# Minibinder design review: elongation factor P

A phenylalanine on a loop was the most distinctive residue of this site on elongation factor P, a bacterial translation factor. Asparagines and a threonine shared its loop, while nearby strands presented tyrosines, a leucine, an isoleucine and glutamates.

Target sequence: MRIYHSNNFRSGRKIIFENEPCLIESSEFVKPGKGQSFVRVKLRKLLTKQLIEKTFKSTDSLEIADIIEYTLSYLYNDGRFWYFINNNTFEELSVDEKIIGVHKKWLLEQDTCIVTLWNNQPISITPNNFVNLKVIHVQATLKGDTINTSSTKLATLSTGAIVRVPLFIQVGSLIKVDTRSGEYVSRIK

Starting minibinder, 64 residues: SPVHVPIDPGASPEVRRVLEELIANPRSDEAKLKAVRLMVRFKRRGNPQYPEVVRVAREVEAQQ

Computed backbone of the complex, before any changes:
Amino acid sequence: MRIYHSNNFRSGRKIIFENEPCLIESSEFVKPGKGQSFVRVKLRKLLTKQLIEKTFKSTDSLEIADIIEYTLSYLYNDGRFWYFINNNTFEELSVDEKIIGVHKKWLLEQDTCIVTLWNNQPISITPNNFVNLKVIHVQATLKGDTINTSSTKLATLSTGAIVRVPLFIQVGSLIKVDTRSGEYVSRIK
Amino acid sequence: SPVHVPIDPGASPEVRRVLEELIANPRSDEAKLKAVRLMVRFKRRGNPQYPEVVRVAREVEAQQ
């Protein structure tokens, strides 16, 4: 069993806390004038994404979480599983729709994403921060020489994502979207 | 060092060309990507040669 001692808690390390894998996002060693030293950490639960703060004695330790992150190419989905492949080893990995979740709208075939495994089981994916997607439908806009109540309109993208875009965006445009916010960034062409 | 992986005699011309390029250039990112693109199309369309493409590609990598 591999462990980190609390004096080795550092941002970026992955540990087991209360039988869950967590990421240490920050750690602070505190040596008060009187009393025992302690370590204050912020832990990101990897299964839920919840952030918690915990304090450990300087003598405490936590088990190292067996977390592996792969950069994989997205192959295809059948509605139940999303399939990925390693471009170097050609090993295939399937990921349940429940784990893909809302990120399905940011996945283009052959694009890469990060797949996170705990004990060899997928627990999350991370799409690219930015994706370029083709507009396949736009909200009809009212042309008026007196009133224009909106400077944006809804666009449907090739993946089914719906994004608010400037009025000049037309069907066939290729646009950049920030996958973290779901917001239009720029027109590519 | 040379890579020796037999390709199923029944492989289509397209499959053979992609896999032969990979065998000849096992460290080429371009050759690897061509193989992955074939895998994507075959998986989506249910092409029966998908397992052969995957098998050869993995064997080529194993000889590296």

Structures and outcomes alike came from a prediction model's assessment of the interface, and nothing was measured in a laboratory.

At the start, the binder met that phenylalanine, F90, with K32, V36 and M39 from helix 2 and A57 and R58 from helix 3. The later part of helix 2 reached target L75, Y76, Y83, E92, E109 and Q110. Each candidate was made from, and compared with, the best design up to that point, called the template.

## 1. K32→F

Predicted affinity fell steeply with K32→F, and the starting design remained the template. The helix 2 lysine had hydrogen-bonded to target N88 and lain against F90, whereas the mutant could not be placed reliably. A phenylalanine ring cannot donate that hydrogen bond, and its rigid bulk may also have fitted poorly.

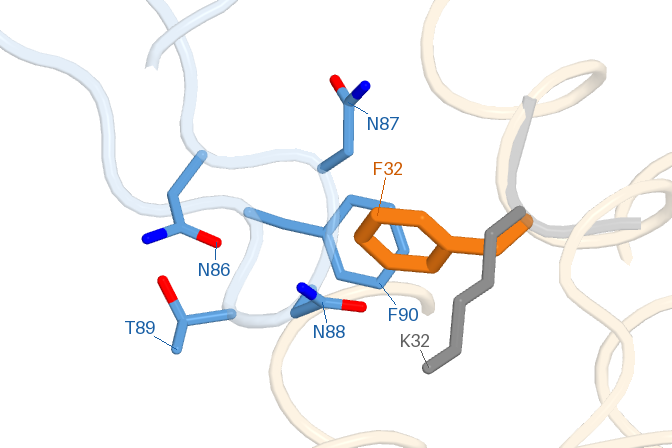
K32→F laid onto the template's pose near target N87, N88 and F90, with the old side chain gray, the new one orange and target residues blue. Dashes in these pictures mark polar contacts in a single prediction; a bond that most other predictions lack is treated as absent in the text.

## 2. K32→Q/Y50→E

K32→Q/Y50→E came out far behind in the prediction and was dropped. In the template, K32 hydrogen-bonded to target N88, and Y50 on helix 3 to target E92. The candidate had no dependable binding geometry. A glutamate near E92 could have been repelled, but the effects of the two mutations could not be separated.

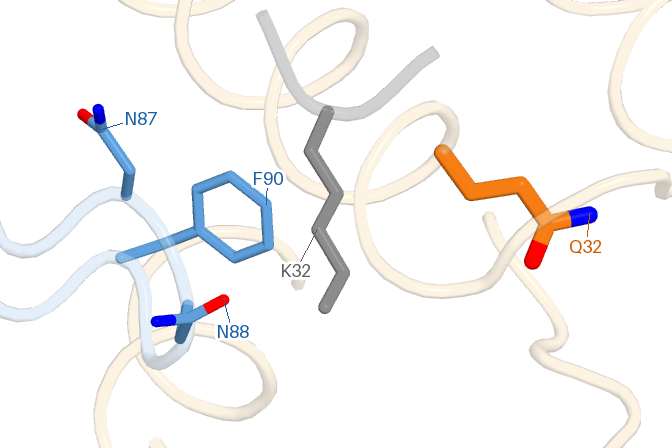
K32→Q overlaid on the template's pose, beside target N87, N88 and F90.

## 3. R37→A

R37→A was predicted to strengthen binding and entered the template. The helix 2 arginine had hydrogen-bonded to target Q110 and packed against it, while alanine only grazed it. Reduced contact did not explain the gain. Possibly, holding a long, positively charged side chain there cost more than it returned.

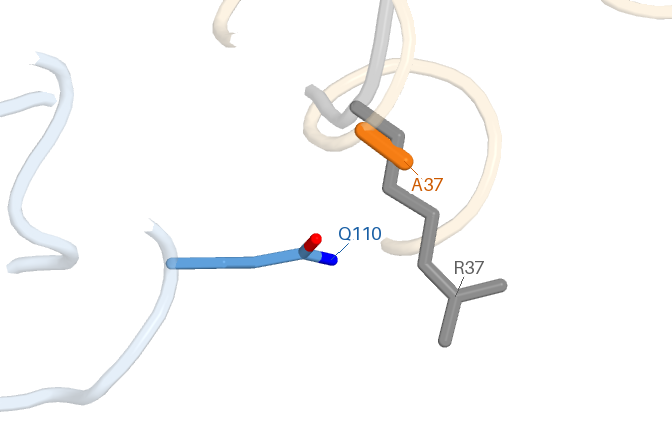
R37→A next to target Q110.

## 4. K32→I/R58→D

With K32→I/R58→D, predicted affinity fell sharply, leaving the template unchanged. Both original side chains had rested on target F90, with K32 also hydrogen-bonding to N88 and helix 3's R58 to the F90 backbone. No trustworthy complex emerged. Neither replacement normally donates side-chain hydrogen bonds, so either could have loosened the hold on this loop.

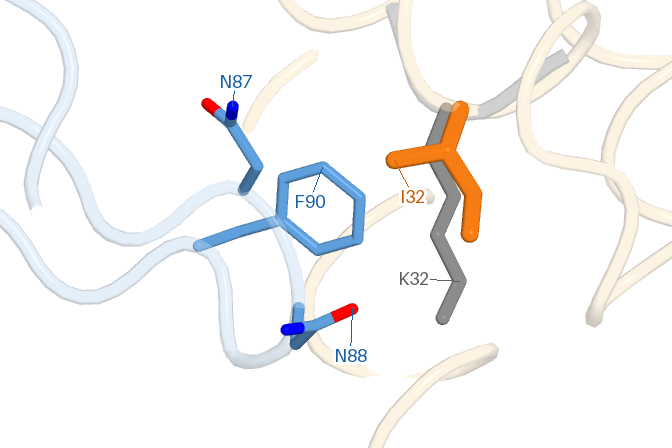
K32→I superimposed on the template's pose, with target N87, N88 and F90.

## 5. V36→T

V36→T was predicted to weaken binding greatly and was not kept. The helix 2 valine had nestled among target I85, N87 and F90; the mutant's placement was uncertain. Threonine has nearly the same shape but swaps a methyl for a hydroxyl, which suggested that this spot needed a nonpolar side chain.

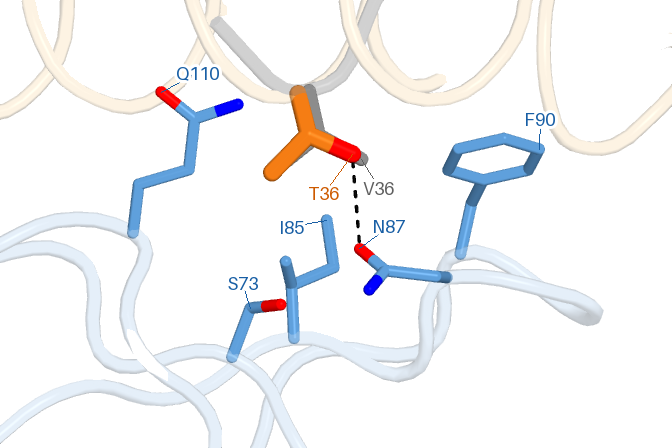
V36→T among target S73, I85, N87, F90 and Q110.

## 6. V40→N/K43→H

The prediction put V40→N/K43→H far behind, so the template stood. On helix 2, V40 had touched target L75, E109 and Q110, while K43 lay against Y76 and formed a salt bridge with E92. The candidate did not dock convincingly. Histidine, shorter and mostly neutral, would replace lysine poorly, although the asparagine could equally have been responsible.

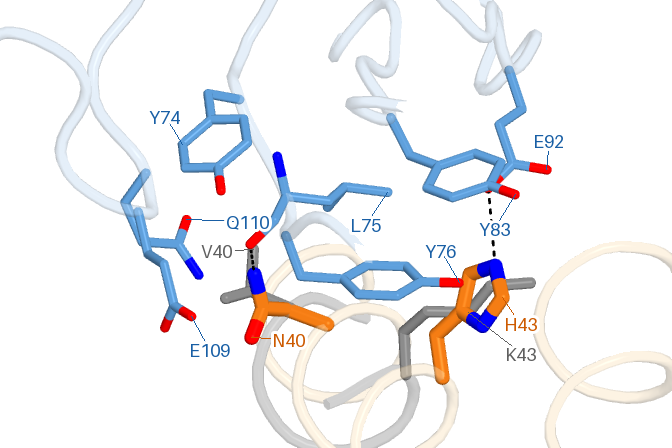
V40→N/K43→H with target residues including L75, Y76, E92, E109 and Q110.

## 7. Y50→L

Predicted affinity fell with Y50→L, and the template kept its tyrosine. That helix 3 residue had hydrogen-bonded to target E92, whereas leucine made no consistent contact. The likely cause was that leucine offered neither the reach nor a donor group for the carboxylate.

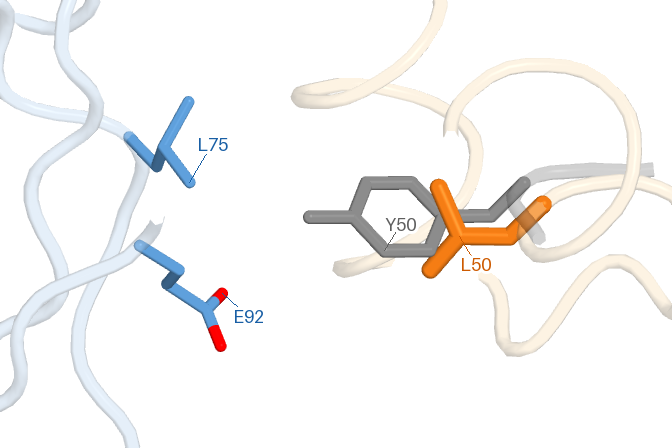
Y50→L near target L75 and E92.

## 8. V40→S

Predicted affinity rose sharply with V40→S, which joined A37 in the template. Valine had packed against target L75, E109 and Q110. Serine kept the L75 and Q110 contacts and added a hydrogen bond to the L75 backbone; elsewhere, binder Y50 settled against target E92. The small hydroxyl side chain probably satisfied a backbone group on the strand that valine could only cover.

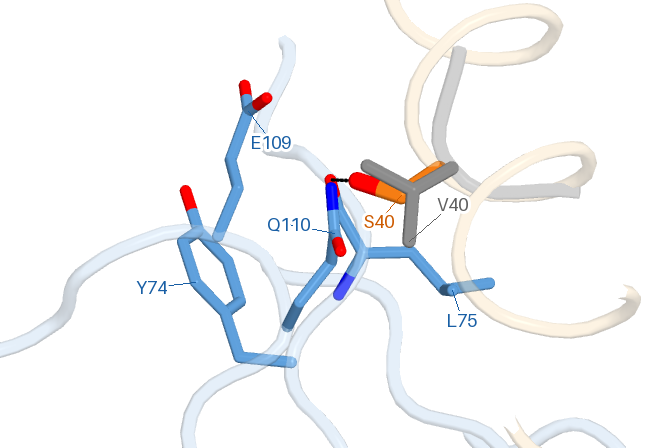
V40→S beside target Y74, L75, E109 and Q110.

## 9. A37→N/M39→V

A37→N/M39→V, both on helix 2, came out far behind in the prediction and was discarded. Asparagine made fuller contact with target Q110 than alanine had. Valine touched target L75 instead of methionine's partners, I85 and F90. Binder A35 gained contact with F90 as K32 lost it. A short, branched residue at 39 may have disturbed packing around the ring, but it was not tested alone.

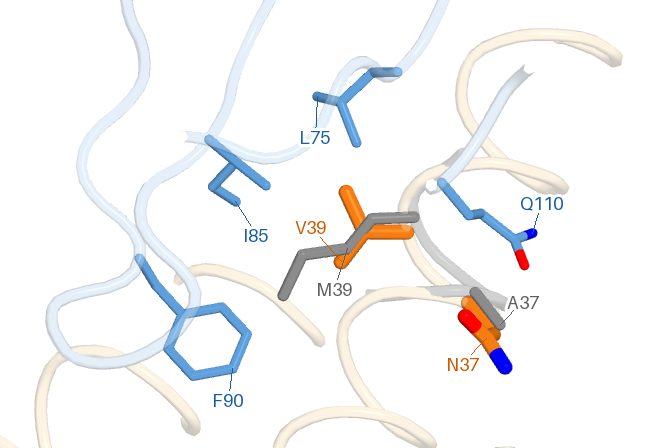
A37→N/M39→V with target L75, I85, F90 and Q110.

## 10. M39→L/E61→Q

M39→L/E61→Q came out ahead in the prediction, and both mutations were carried forward. Leucine kept methionine's contact with target F90 but not with I85. On helix 3, glutamate had only brushed target N88 and T89, whereas glutamine lay against both and against F90.

Binder L22, on helix 1, and A35 also reached F90, and V54 met target E92, although R58 lost its hydrogen bond to the F90 backbone. A more complete enclosure of the ring plausibly explained the gain, which could be credited only to the pair.

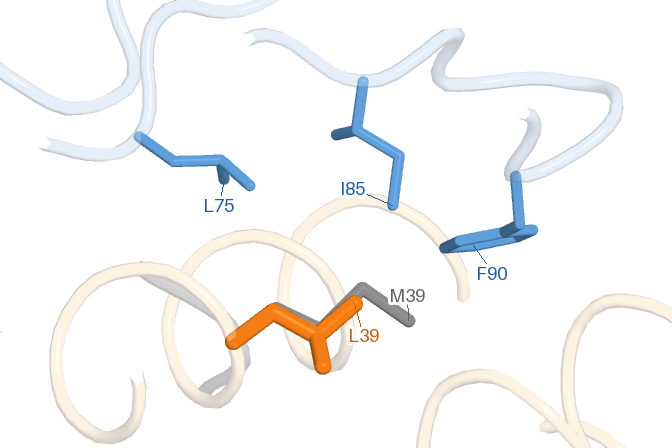
M39→L near target L75, I85 and F90.

## 11. R44→K/V54→D

R44→K/V54→D was predicted to weaken binding and was set aside. On helix 2, lysine preserved arginine's contact with target Y76 and its salt bridge with E109. On helix 3, aspartate gave up valine's packing against target E92 and only skimmed F90. Binder Y50 also stopped packing against E92, though K43 gained a salt bridge to it. Repulsion between D54 and E92 was a reasonable suspect, but K44 could not be cleared.

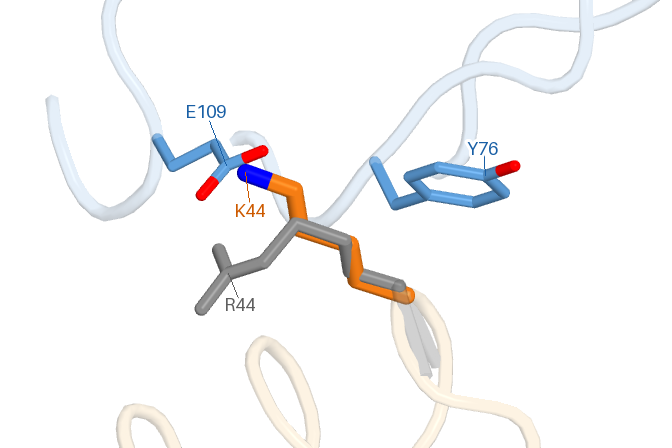
R44→K beside target Y76 and E109.

## 12. N25→Q/Q61→M

N25→Q/Q61→M left predicted affinity about level, and the template stayed. Binder position 25, in a loop, had no lasting target contact before or after. Methionine at 61 covered target N88, T89 and F90 as glutamine had, suggesting that a long, neutral side chain of either kind could serve.

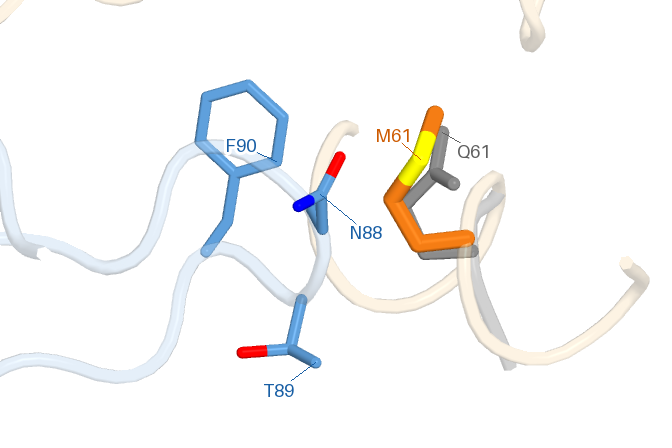
Q61→M against target N88, T89 and F90.

## 13. R58→K

Predicted binding was essentially unchanged by R58→K, which was not adopted. Like arginine, lysine leaned on target F90, and it added a salt bridge with E91. Exposed charge pairs often yield little because they compete with water, which may have been the case here.

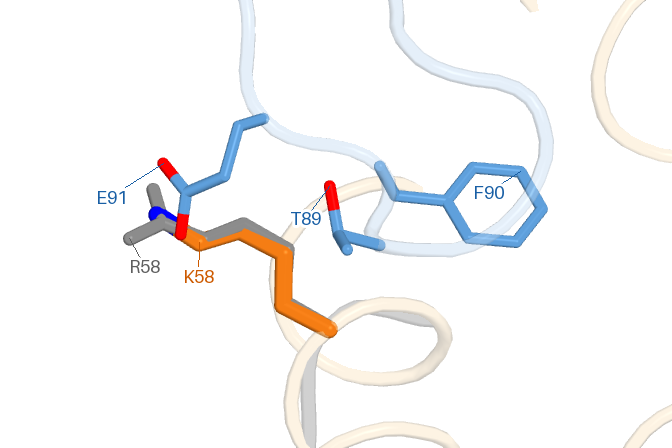
R58→K with target T89, F90 and E91.

## 14. A37→E

A37→E roughly tied with the template in the prediction, so alanine was retained. Glutamate packed against target Q110, which alanine had scarcely reached. Together with the earlier removal of arginine, this implied that touching Q110 from this position was worth little.

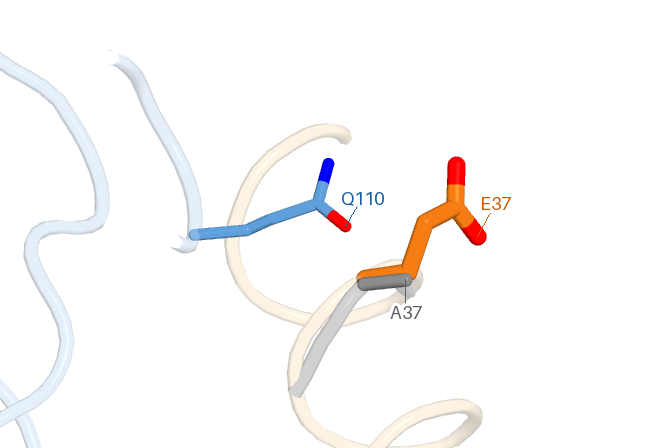
A37→E next to target Q110.

## 15. L39→K

L39→K caused a large fall in predicted affinity and was rejected. Leucine had rested on target F90, and with lysine the model found no reliable bound arrangement. Methionine and leucine had both been accommodated here, so the probable cost was burying a charge beside the aromatic ring.

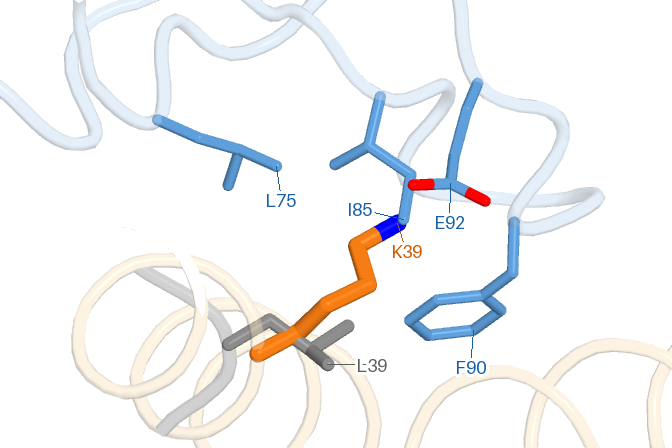
L39→K laid onto the template's pose, with target L75, I85, F90 and E92.

## 16. K32→M/A35→F

In the prediction, K32→M/A35→F came out behind the template and was not carried forward. Methionine touched target N87 and F90 but lacked lysine's hydrogen bond to N88. Phenylalanine, a turn along helix 2, contacted F90 as alanine had.

Around them, binder L22 left F90, V36 traded target I85 and N87 for Q110, A37 moved against Q110, and K43 formed a salt bridge with E92. Either the missing hydrogen bond or the added bulk could have shifted the helix.

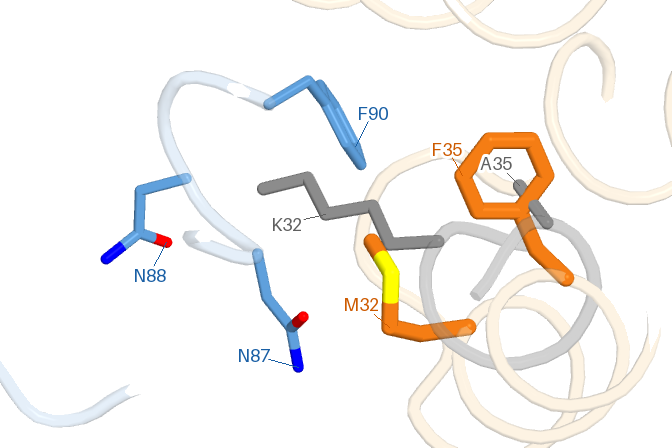
K32→M/A35→F near target N87, N88 and F90.

## 17. A57→I

A57→I was predicted to weaken binding severely, and the template held. Isoleucine on helix 3 still touched target F90, but binder L22 and L39 lost contact with the ring. Binder Y50 no longer packed against target E92, and a salt bridge from K43 to E92 did not compensate. The larger, branched side chain probably crowded F90 away from its other partners.

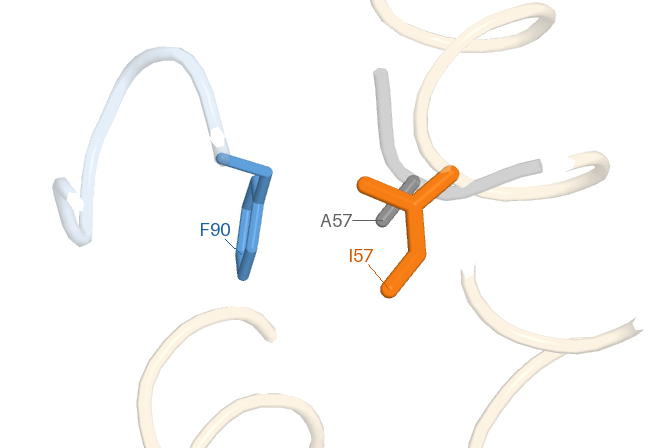
A57→I beside target F90.

## The best design

Candidate 10 was the best overall. It carried R37→A/M39→L/V40→S/E61→Q, came out far ahead of the start in the prediction, and had a confidently modelled interface.

Final sequence: SPVHVPIDPGASPEVRRVLEELIANPRSDEAKLKAVALLSRFKRRGNPQYPEVVRVAREVQAQQ

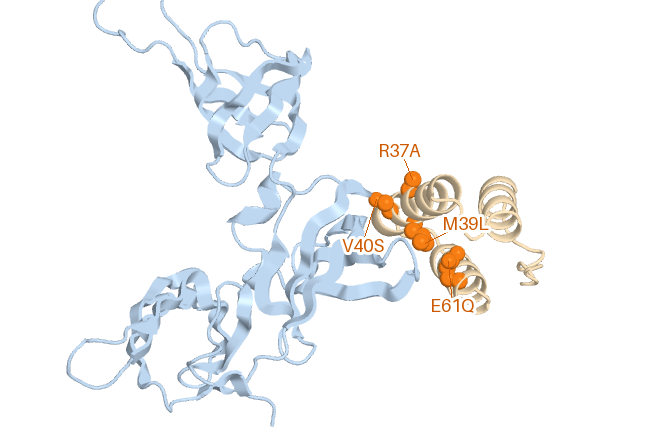
The final complex, with the target pale blue, the binder pale orange and side chains that differ from the start as orange spheres.

## What the target wanted from a binder

The predictions favored a close-fitting, largely nonpolar cradle for target F90, formed by binder L22, K32, A35, V36, L39, A57, R58 and Q61. They preferred nonpolar valine at 36, a hydrophobic residue with leucine's reach at 39, a small residue at 57 and, less certainly, a long, neutral one at 61. Every candidate lacking K32, the hydrogen-bond partner of target N88, came out behind, although only K32→F tested that position alone.

Along the strands, they favored well-placed hydroxyls: binder S40 for the backbone of target L75, and Y50 for target E92. Binder V54 also lay against E92, while K43 and R44 covered target Y76 and R44 paired with E109. Binder position 37 accepted alanine or glutamate, and 58 accepted arginine or lysine.

The predictions argued against arginine at 37, polarity at 36, a positive charge at 39 and bulk at 57. Acidic residues at 50 or 54, near target E92, were also suspect, though only on the evidence of paired mutations. An added contact or salt bridge did not by itself signal higher predicted affinity.